# Reading an antibody interface on an anti-sigma B factor antagonist

The starting design was an antibody Fv set against a largely helical surface of the anti-sigma B factor antagonist from Bacillaceae. Every structure here was computed, and every verdict on binding came from prediction rather than measurement.

Target: MLEINSTSVADKSMTVFLSGYIDITTASILTTYVEQLDELHHKTLSLNFKDVSFIDSTGIGAILKIIFSSQDQDFEVKLEEMSTELKDILEMVGVFRILEAVQRD

Starting design: VH: QVQLVQSGAEVKKPGSSVKVSCKASGYGVTSRNINWVRQAPGQGLEWMGEIDPEDGSTYYNEKFKAKATITADKSTSTAYMELSSLRSEDTAVYYCARPRYKGLSFFEYWGQGTTVTVSS VL: DIQMTQSPSSLSASVGDRVTITCRASQDIILYLNWYQQKPGKAPKLLIYYTSILQSGVPSRFSGSGSGTDFTFTISSLQPEDIATYFCQQGLSKPYTFGGGTKVEIK

The two are predicted to dock like this:
Amino acid sequence: MLEINSTSVADKSMTVFLSGYIDITTASILTTYVEQLDELHHKTLSLNFKDVSFIDSTGIGAILKIIFSSQDQDFEVKLEEMSTELKDILEMVGVFRILEAVQRD
Amino acid sequence: QVQLVQSGAEVKKPGSSVKVSCKASGYGVTSRNINWVRQAPGQGLEWMGEIDPEDGSTYYNEKFKAKATITADKSTSTAYMELSSLRSEDTAVYYCARPRYKGLSFFEYWGQGTTVTVSS
Amino acid sequence: DIQMTQSPSSLSASVGDRVTITCRASQDIILYLNWYQQKPGKAPKLLIYYTSILQSGVPSRFSGSGSGTDFTFTISSLQPEDIATYFCQQGLSKPYTFGGGTKVEIK
Repeated sequence: MLEINSTSVADKSMTVFLSGYIDITTASILTTYVEQLDELHHKTLSLNFKDVSFIDSTGIGAILKIIFSSQDQDFEVKLEEMSTELKDILEMVGVFRILEAVQRD
Repeated sequence: QVQLVQSGAEVKKPGSSVKVSCKASGYGVTSRNINWVRQAPGQGLEWMGEIDPEDGSTYYNEKFKAKATITADKSTSTAYMELSSLRSEDTAVYYCARPRYKGLSFFEYWGQGTTVTVSS
Repeated sequence: DIQMTQSPSSLSASVGDRVTITCRASQDIILYLNWYQQKPGKAPKLLIYYTSILQSGVPSRFSGSGSGTDFTFTISSLQPEDIATYFCQQGLSKPYTFGGGTKVEIK
């Protein structure tokens, strides 16, 4: 199960709070939610992982789709409040390396 | 809407050279490295090298470093690959390709291919 | 250089069949594995990147999975338009390398 809530932090940023599981059963919920946000141009989208308890390879793929779409729609992505375990997973699979390369533009 | 258009087929004699072109066009074109990929008849795909069209820097697959010279003309959005001292085993289809996104080397855009035939 | 071993080299299946193709890397490539479709006389077409992410416009019957050195490409229900040769490609380190291809035919 994945619950998603969002809020505008300032005129130039938005935070999407993720709670639960990001896996094969929920990944499309996440990508669809972000695709329906129509106000990201020239803004920063922060994904908050504080309440994320599980992620698999399909969930990582969803995060990467969002990172790549930021190049198409001209916004910045930040990944926030990851547990130590989640940080280790994302580093091992190269997500931070990819994020840096995408946003070095 | 990026499109890569390559120069036409070439028939060459052994010992000669050939220069294949790859012109990038399309709305919203952004700089990405142009990659060259070879496919010999009935064979798989081989990555030959790449060029950053902004500064001309290149990286070659060592297998092709003595055979191929990759260049670019920024003003015309065109990359080139010159093959020297052609031999019959250089007969192949040569593709240019580029990624859409930075961060990974996956090739979303491909030229139509240029057939180079080397025969006596 | 990272060698990519793809199997089978060819297969025949009926429309509606599940088709599975495997790709093995000689070194750990993490998730940096891409899949292409190539029809005769045409350039390769990207289907899947980063192991499992479908390229825009690619039908959902195509999927990819795996990690490290062992990767799988699946067509859940083969369609007539899926007749083609399929290639895997590693994108972790230069020189980038491709598998030998799998020719898929309808019987």

Binder residues are marked HC (heavy chain) or LC (light chain), and unmarked residues belong to the target. Numbering runs sequentially along each chain.

In CDR-H3, HC Y101 and HC L104 lay against F68, while HC R100 and HC K102 formed salt bridges with D72 and D105. LC I30 and LC L31 touched V93, LC Y49 met F68, and LC Y50 and LC I53 shared L64. Each variant was built on, and compared with, the best design so far, called the incumbent.

## 1. HC position 32

R to Y at HC position 32, in CDR-H1, was predicted to improve binding. The arginine had hydrogen-bonded to Q71, whereas the tyrosine found no lasting partner, and the pose shifted.

HC Y101 left D72 and HC K102 lost its salt bridge. In exchange, HC Y101 reached V102, HC L104 reached A101, and HC G103 made a backbone hydrogen bond to R97. The gain probably came from this reseating of CDR-H3. The variant became the incumbent.

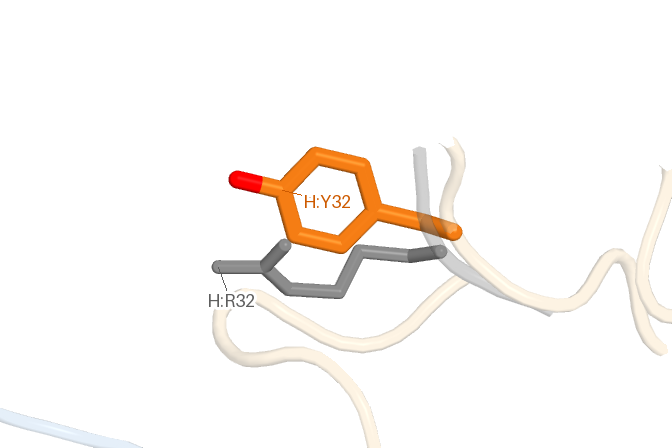
R to Y at HC position 32, with the old side chain gray, the new one orange and no target residue (otherwise blue) near enough to draw. Throughout, dashed lines are the polar contacts of just the one model drawn; only those that persist from model to model count as bonds in the text.

## 2. LC positions 32 and 53

Y to R at LC position 32, with I to Y at LC position 53, underperformed badly in silico. LC Y32 in CDR-L1 had hydrogen-bonded to the V93 backbone, and LC I53 in CDR-L2 had rested on L64, K65 and F68. The variant could not be placed reliably. Either the new charge or the added bulk might have been responsible.

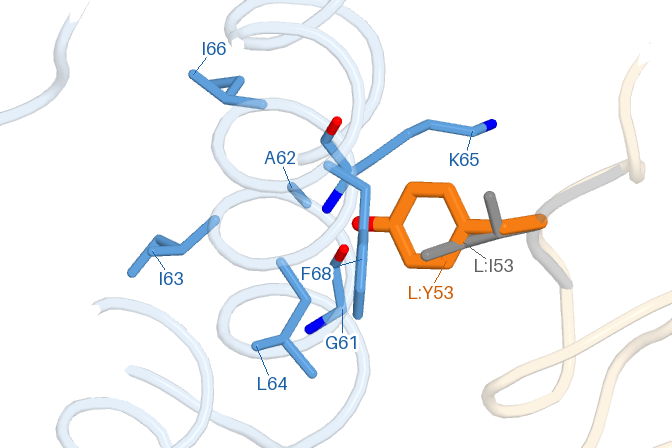
I to Y at LC position 53, overlaid on the earlier pose near L64, K65 and F68.

## 3. HC position 101 and LC position 50

With Y to F at HC position 101 and Y to D at LC position 50, computed binding fell sharply. HC Y101 had contacted F68, Q71, A101 and V102 and hydrogen-bonded to Q71. LC Y50 in CDR-L2 had covered L64, F68 and I98.

No dependable pose emerged. Phenylalanine lacks the hydroxyl, and aspartate is costly to bury against hydrophobic residues, but the two effects could not be separated.

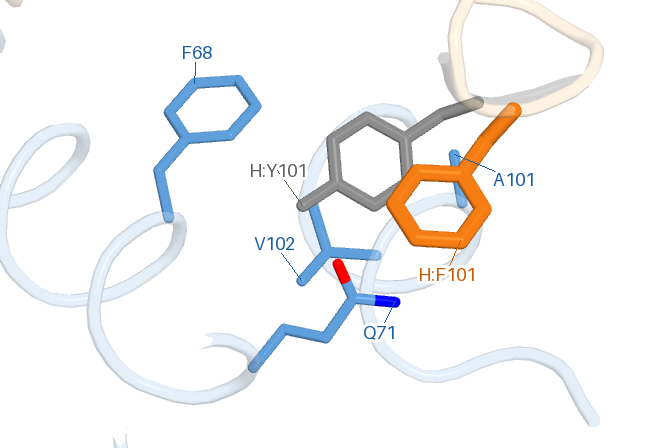
Y to F at HC position 101, overlaid on the earlier pose beside F68, Q71, A101 and V102.

## 4. HC position 52 and LC position 31

D to A at HC position 52, together with L to I at LC position 31, ranked far lower. HC D52 in CDR-H2 had no persistent target contact, while LC L31 in CDR-L1 had leaned on I60. The binding mode became uncertain. Isoleucine branches closer to the backbone and may have fitted poorly, though the aspartate could have mattered indirectly.

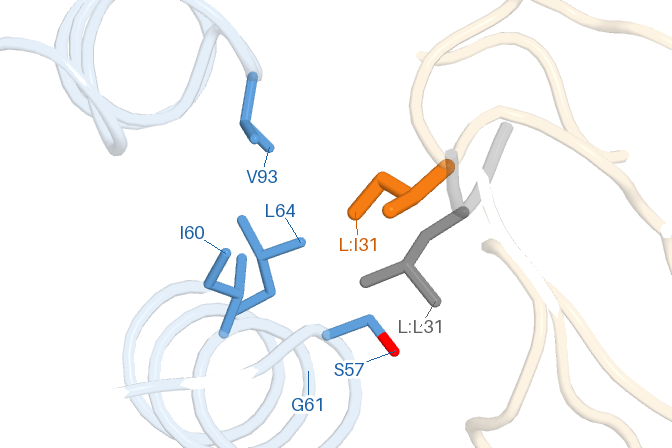
L to I at LC position 31, near I60, L64 and V93.

## 5. LC positions 30 and 31

Combining I to L at LC position 30 with L to I at LC position 31 was predicted to impair binding severely. These neighbours had touched V93 and I60 respectively, and exchanging them left no trustworthy complex. Composition was unchanged, which suggested that side-chain shape mattered at one or both sites.

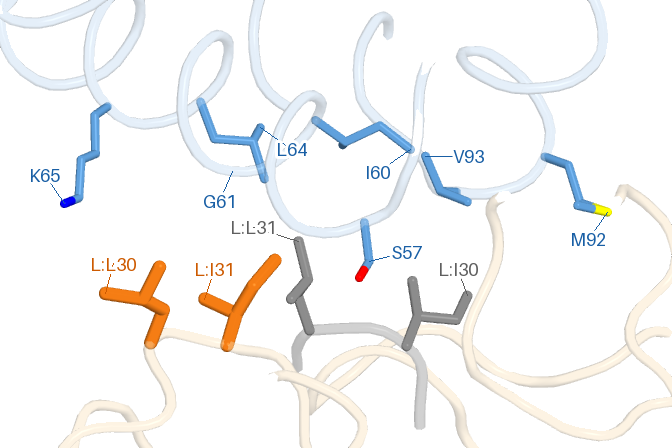
I to L at LC position 30 and L to I at LC position 31, near I60, M92 and V93.

## 6. LC position 31

L to F at LC position 31 was expected to give a much weaker binder. Leucine had met I60, but with phenylalanine the Fv had no credible placement. Although still hydrophobic, the rigid ring may have been the wrong shape for this spot.

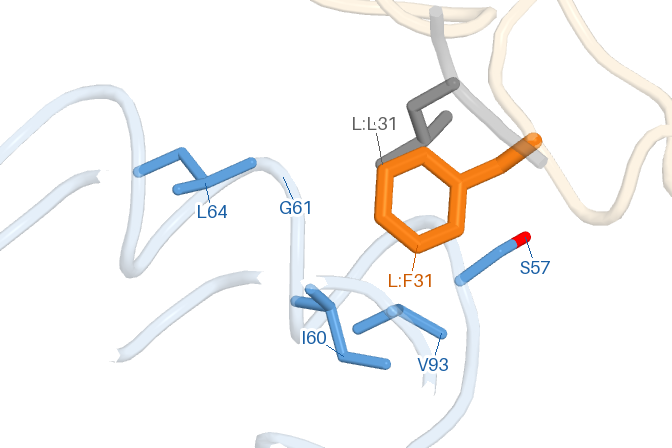
L to F at LC position 31, near I60, L64 and V93.

## 7. HC position 101

Computed binding dropped steeply after Y to L at HC position 101. Tyrosine had spanned F68, Q71, A101 and V102, and the leucine variant gave no convincing pose. A shorter aliphatic side chain probably could not replace the ring's broad face, and it offered no hydrogen bond to Q71.

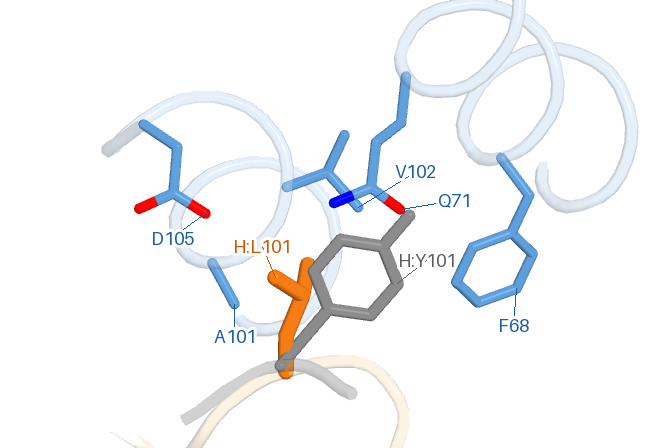
Y to L at HC position 101, beside F68, Q71, A101 and V102.

## 8. LC position 49

Y to P at LC position 49 underperformed by a wide margin in silico. This framework tyrosine, just before CDR-L2, had lain against F68, and the variant's pose was unresolved. Proline removed the aromatic ring and may also have distorted the backbone.

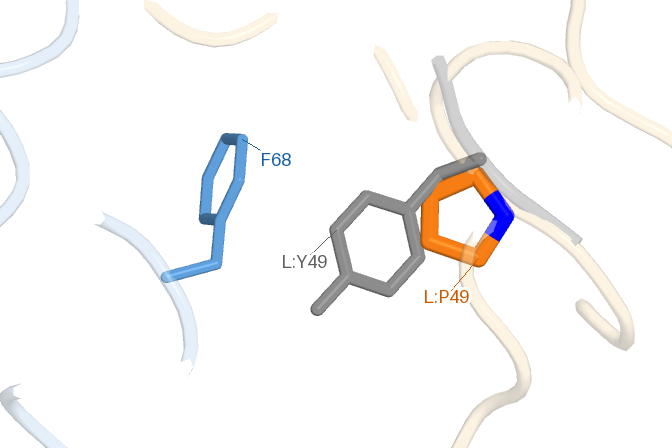
Y to P at LC position 49, overlaid on the earlier pose beside F68.

## 9. LC position 31

L to M at LC position 31 ranked far below the incumbent, with no reliable arrangement to replace the one that put leucine on I60. Methionine is similar in size but unbranched and more flexible. Taken with phenylalanine, it suggested a need for leucine's particular shape.

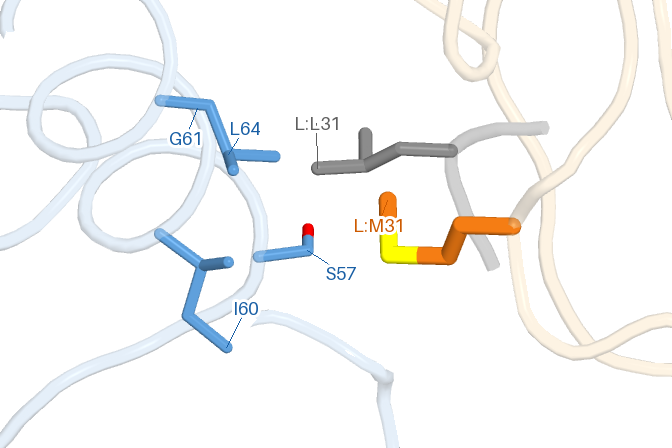
L to M at LC position 31, near S57, I60, G61 and L64.

## 10. LC position 52

Computed binding went up with S to G at LC position 52, in CDR-L2. Neither residue made a steady target contact, and HC K102 moved near the like-charged R104, which would ordinarily be unfavourable. The contacts did not explain the gain, though glycine may have let the loop relax. This variant became the incumbent.

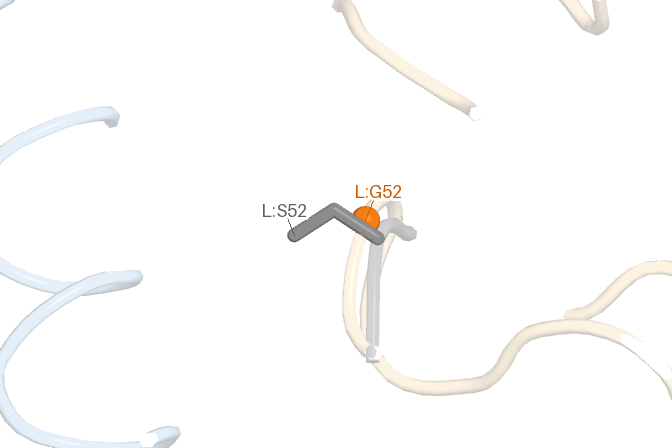
S to G at LC position 52, with no target residue near enough to draw.

## 11. HC position 101

Y to W at HC position 101 was predicted to impair binding greatly. In this incumbent, the tyrosine sat against F68, Q71 and V102. Tryptophan left the placement in doubt, perhaps because its larger ring system did not fit. Aromatic character alone seemed insufficient.

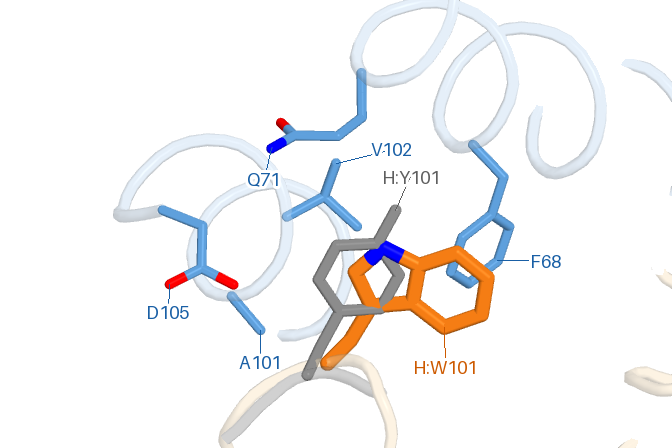
Y to W at HC position 101, overlaid on the earlier pose near F68, Q71 and V102.

## 12. LC position 49

Y to Q at LC position 49 made for a far weaker expected binder. The tyrosine had contacted F68, and the glutamine variant could not be positioned with confidence. Since glutamine lacks proline's backbone constraint, losing the ring was the simplest explanation for both results.

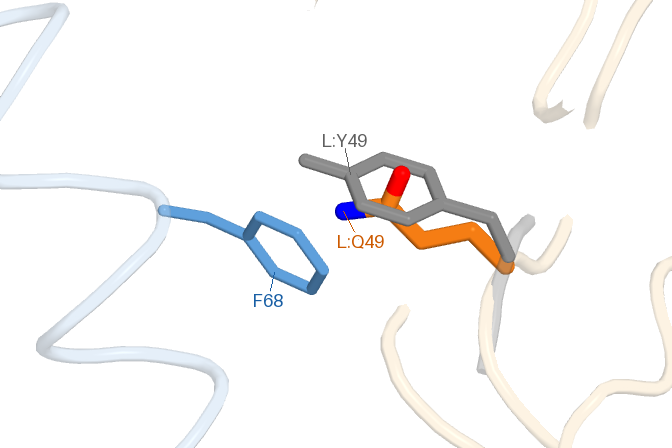
Y to Q at LC position 49, beside F68.

## 13. HC position 32 and LC position 50

Y to R at HC position 32, paired with Y to F at LC position 50, outperformed the incumbent in silico. HC Y32 had by then acquired a hydrogen bond to D105, and the restored arginine made a salt bridge there. LC F50 kept the tyrosine's contacts with L64, F68 and I98, a hydrophobic patch that plausibly had no need of a hydroxyl. HC K102 also no longer sat near R104.

Neither substitution could be credited alone. The arginine now had a different partner than at the start, so its value may have depended on the pose. Both substitutions were carried forward.

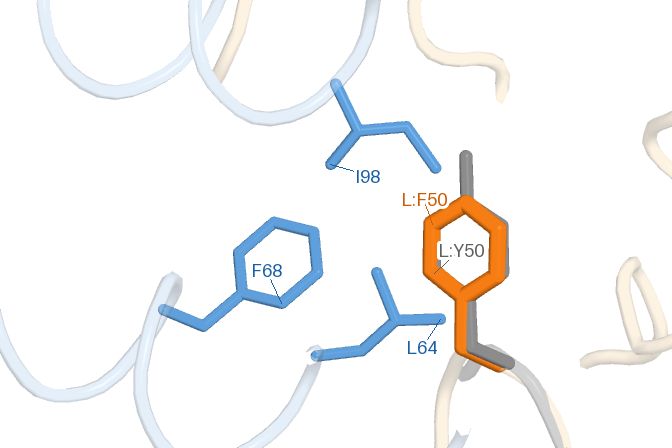
Y to F at LC position 50, against L64, F68 and I98.

## 14. HC position 100 and LC position 53

R to K at HC position 100, with I to M at LC position 53, sent computed binding far down. HC R100 had formed a salt bridge with D72, and LC I53 had covered L64, K65 and F68. No secure pose remained. Lysine kept the charge but not arginine's geometry, and methionine lost isoleucine's branching; either could have mattered.

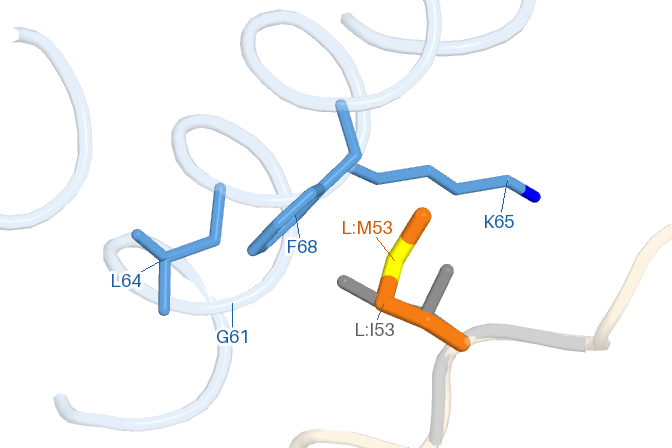
I to M at LC position 53, overlaid on the earlier pose near G61, L64, K65 and F68.

## 15. HC position 101 and LC position 50

Y to Q at HC position 101, alongside F to L at LC position 50, ranked much lower. HC Y101 had contacted F68, Q71 and V102, and LC F50 had contacted L64, F68 and I98. The variant had no well-defined pose. Removing two rings from around F68 probably weakened the packing, though their shares were unknown.

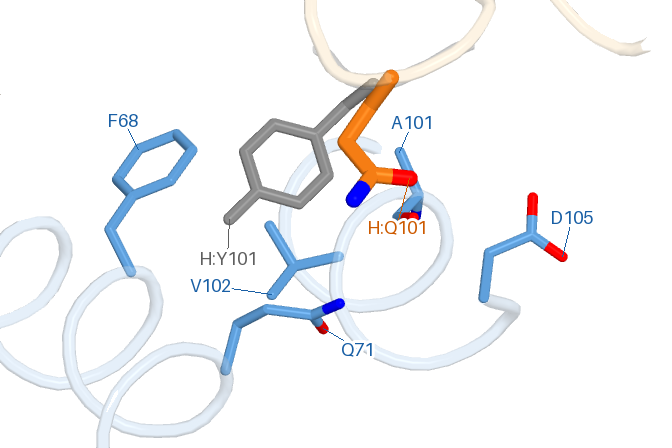
Y to Q at HC position 101, overlaid on the earlier pose near F68, Q71 and V102.

## What the predictions favored

The best design was variant 13, which ranked far above the start and had a confidently predicted interface. With HC R32 restored, it differed from the start only by Y to F at LC position 50 and S to G at LC position 52.

Final design: VH: QVQLVQSGAEVKKPGSSVKVSCKASGYGVTSRNINWVRQAPGQGLEWMGEIDPEDGSTYYNEKFKAKATITADKSTSTAYMELSSLRSEDTAVYYCARPRYKGLSFFEYWGQGTTVTVSS VL: DIQMTQSPSSLSASVGDRVTITCRASQDIILYLNWYQQKPGKAPKLLIYFTGILQSGVPSRFSGSGSGTDFTFTISSLQPEDIATYFCQQGLSKPYTFGGGTKVEIK

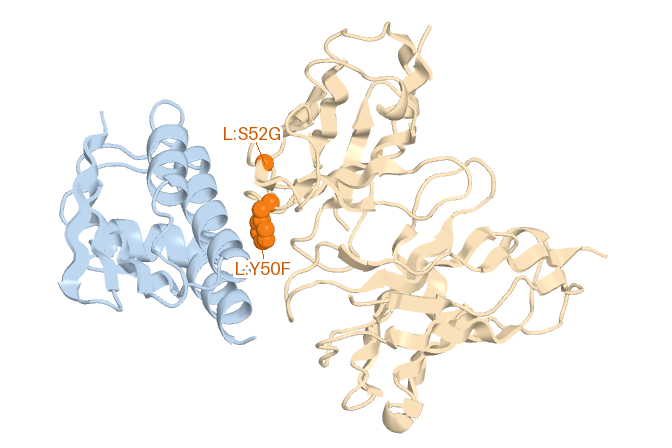
The final complex, with the target pale blue, the binder pale orange and side chains that differ from the start as orange spheres.

The predictions favored a close hydrophobic fit around F68, supplied by HC Y101, HC L104, HC F106, LC Y49, LC F50 and LC I53, and extending to L64, I98 and V102. Beside this core, LC L31 met I60 and LC I30 met V93. Polar contacts completed the interface: HC R100 with D72, HC R32 with D105, LC Y32 with R97 and the V93 backbone, and LC S67 with S57.

The clearest predicted preferences, tested by single substitutions, were tyrosine at HC position 101, tyrosine at LC position 49, leucine at LC position 31 and glycine over serine at LC position 52. Paired substitutions more tentatively supported an aromatic ring at LC position 50, isoleucine at LC position 53 and arginines facing the two aspartates. The changes to avoid, by these predictions, were removing rings or introducing charge around F68, and reshaping fitted side chains, even with chemically similar replacements.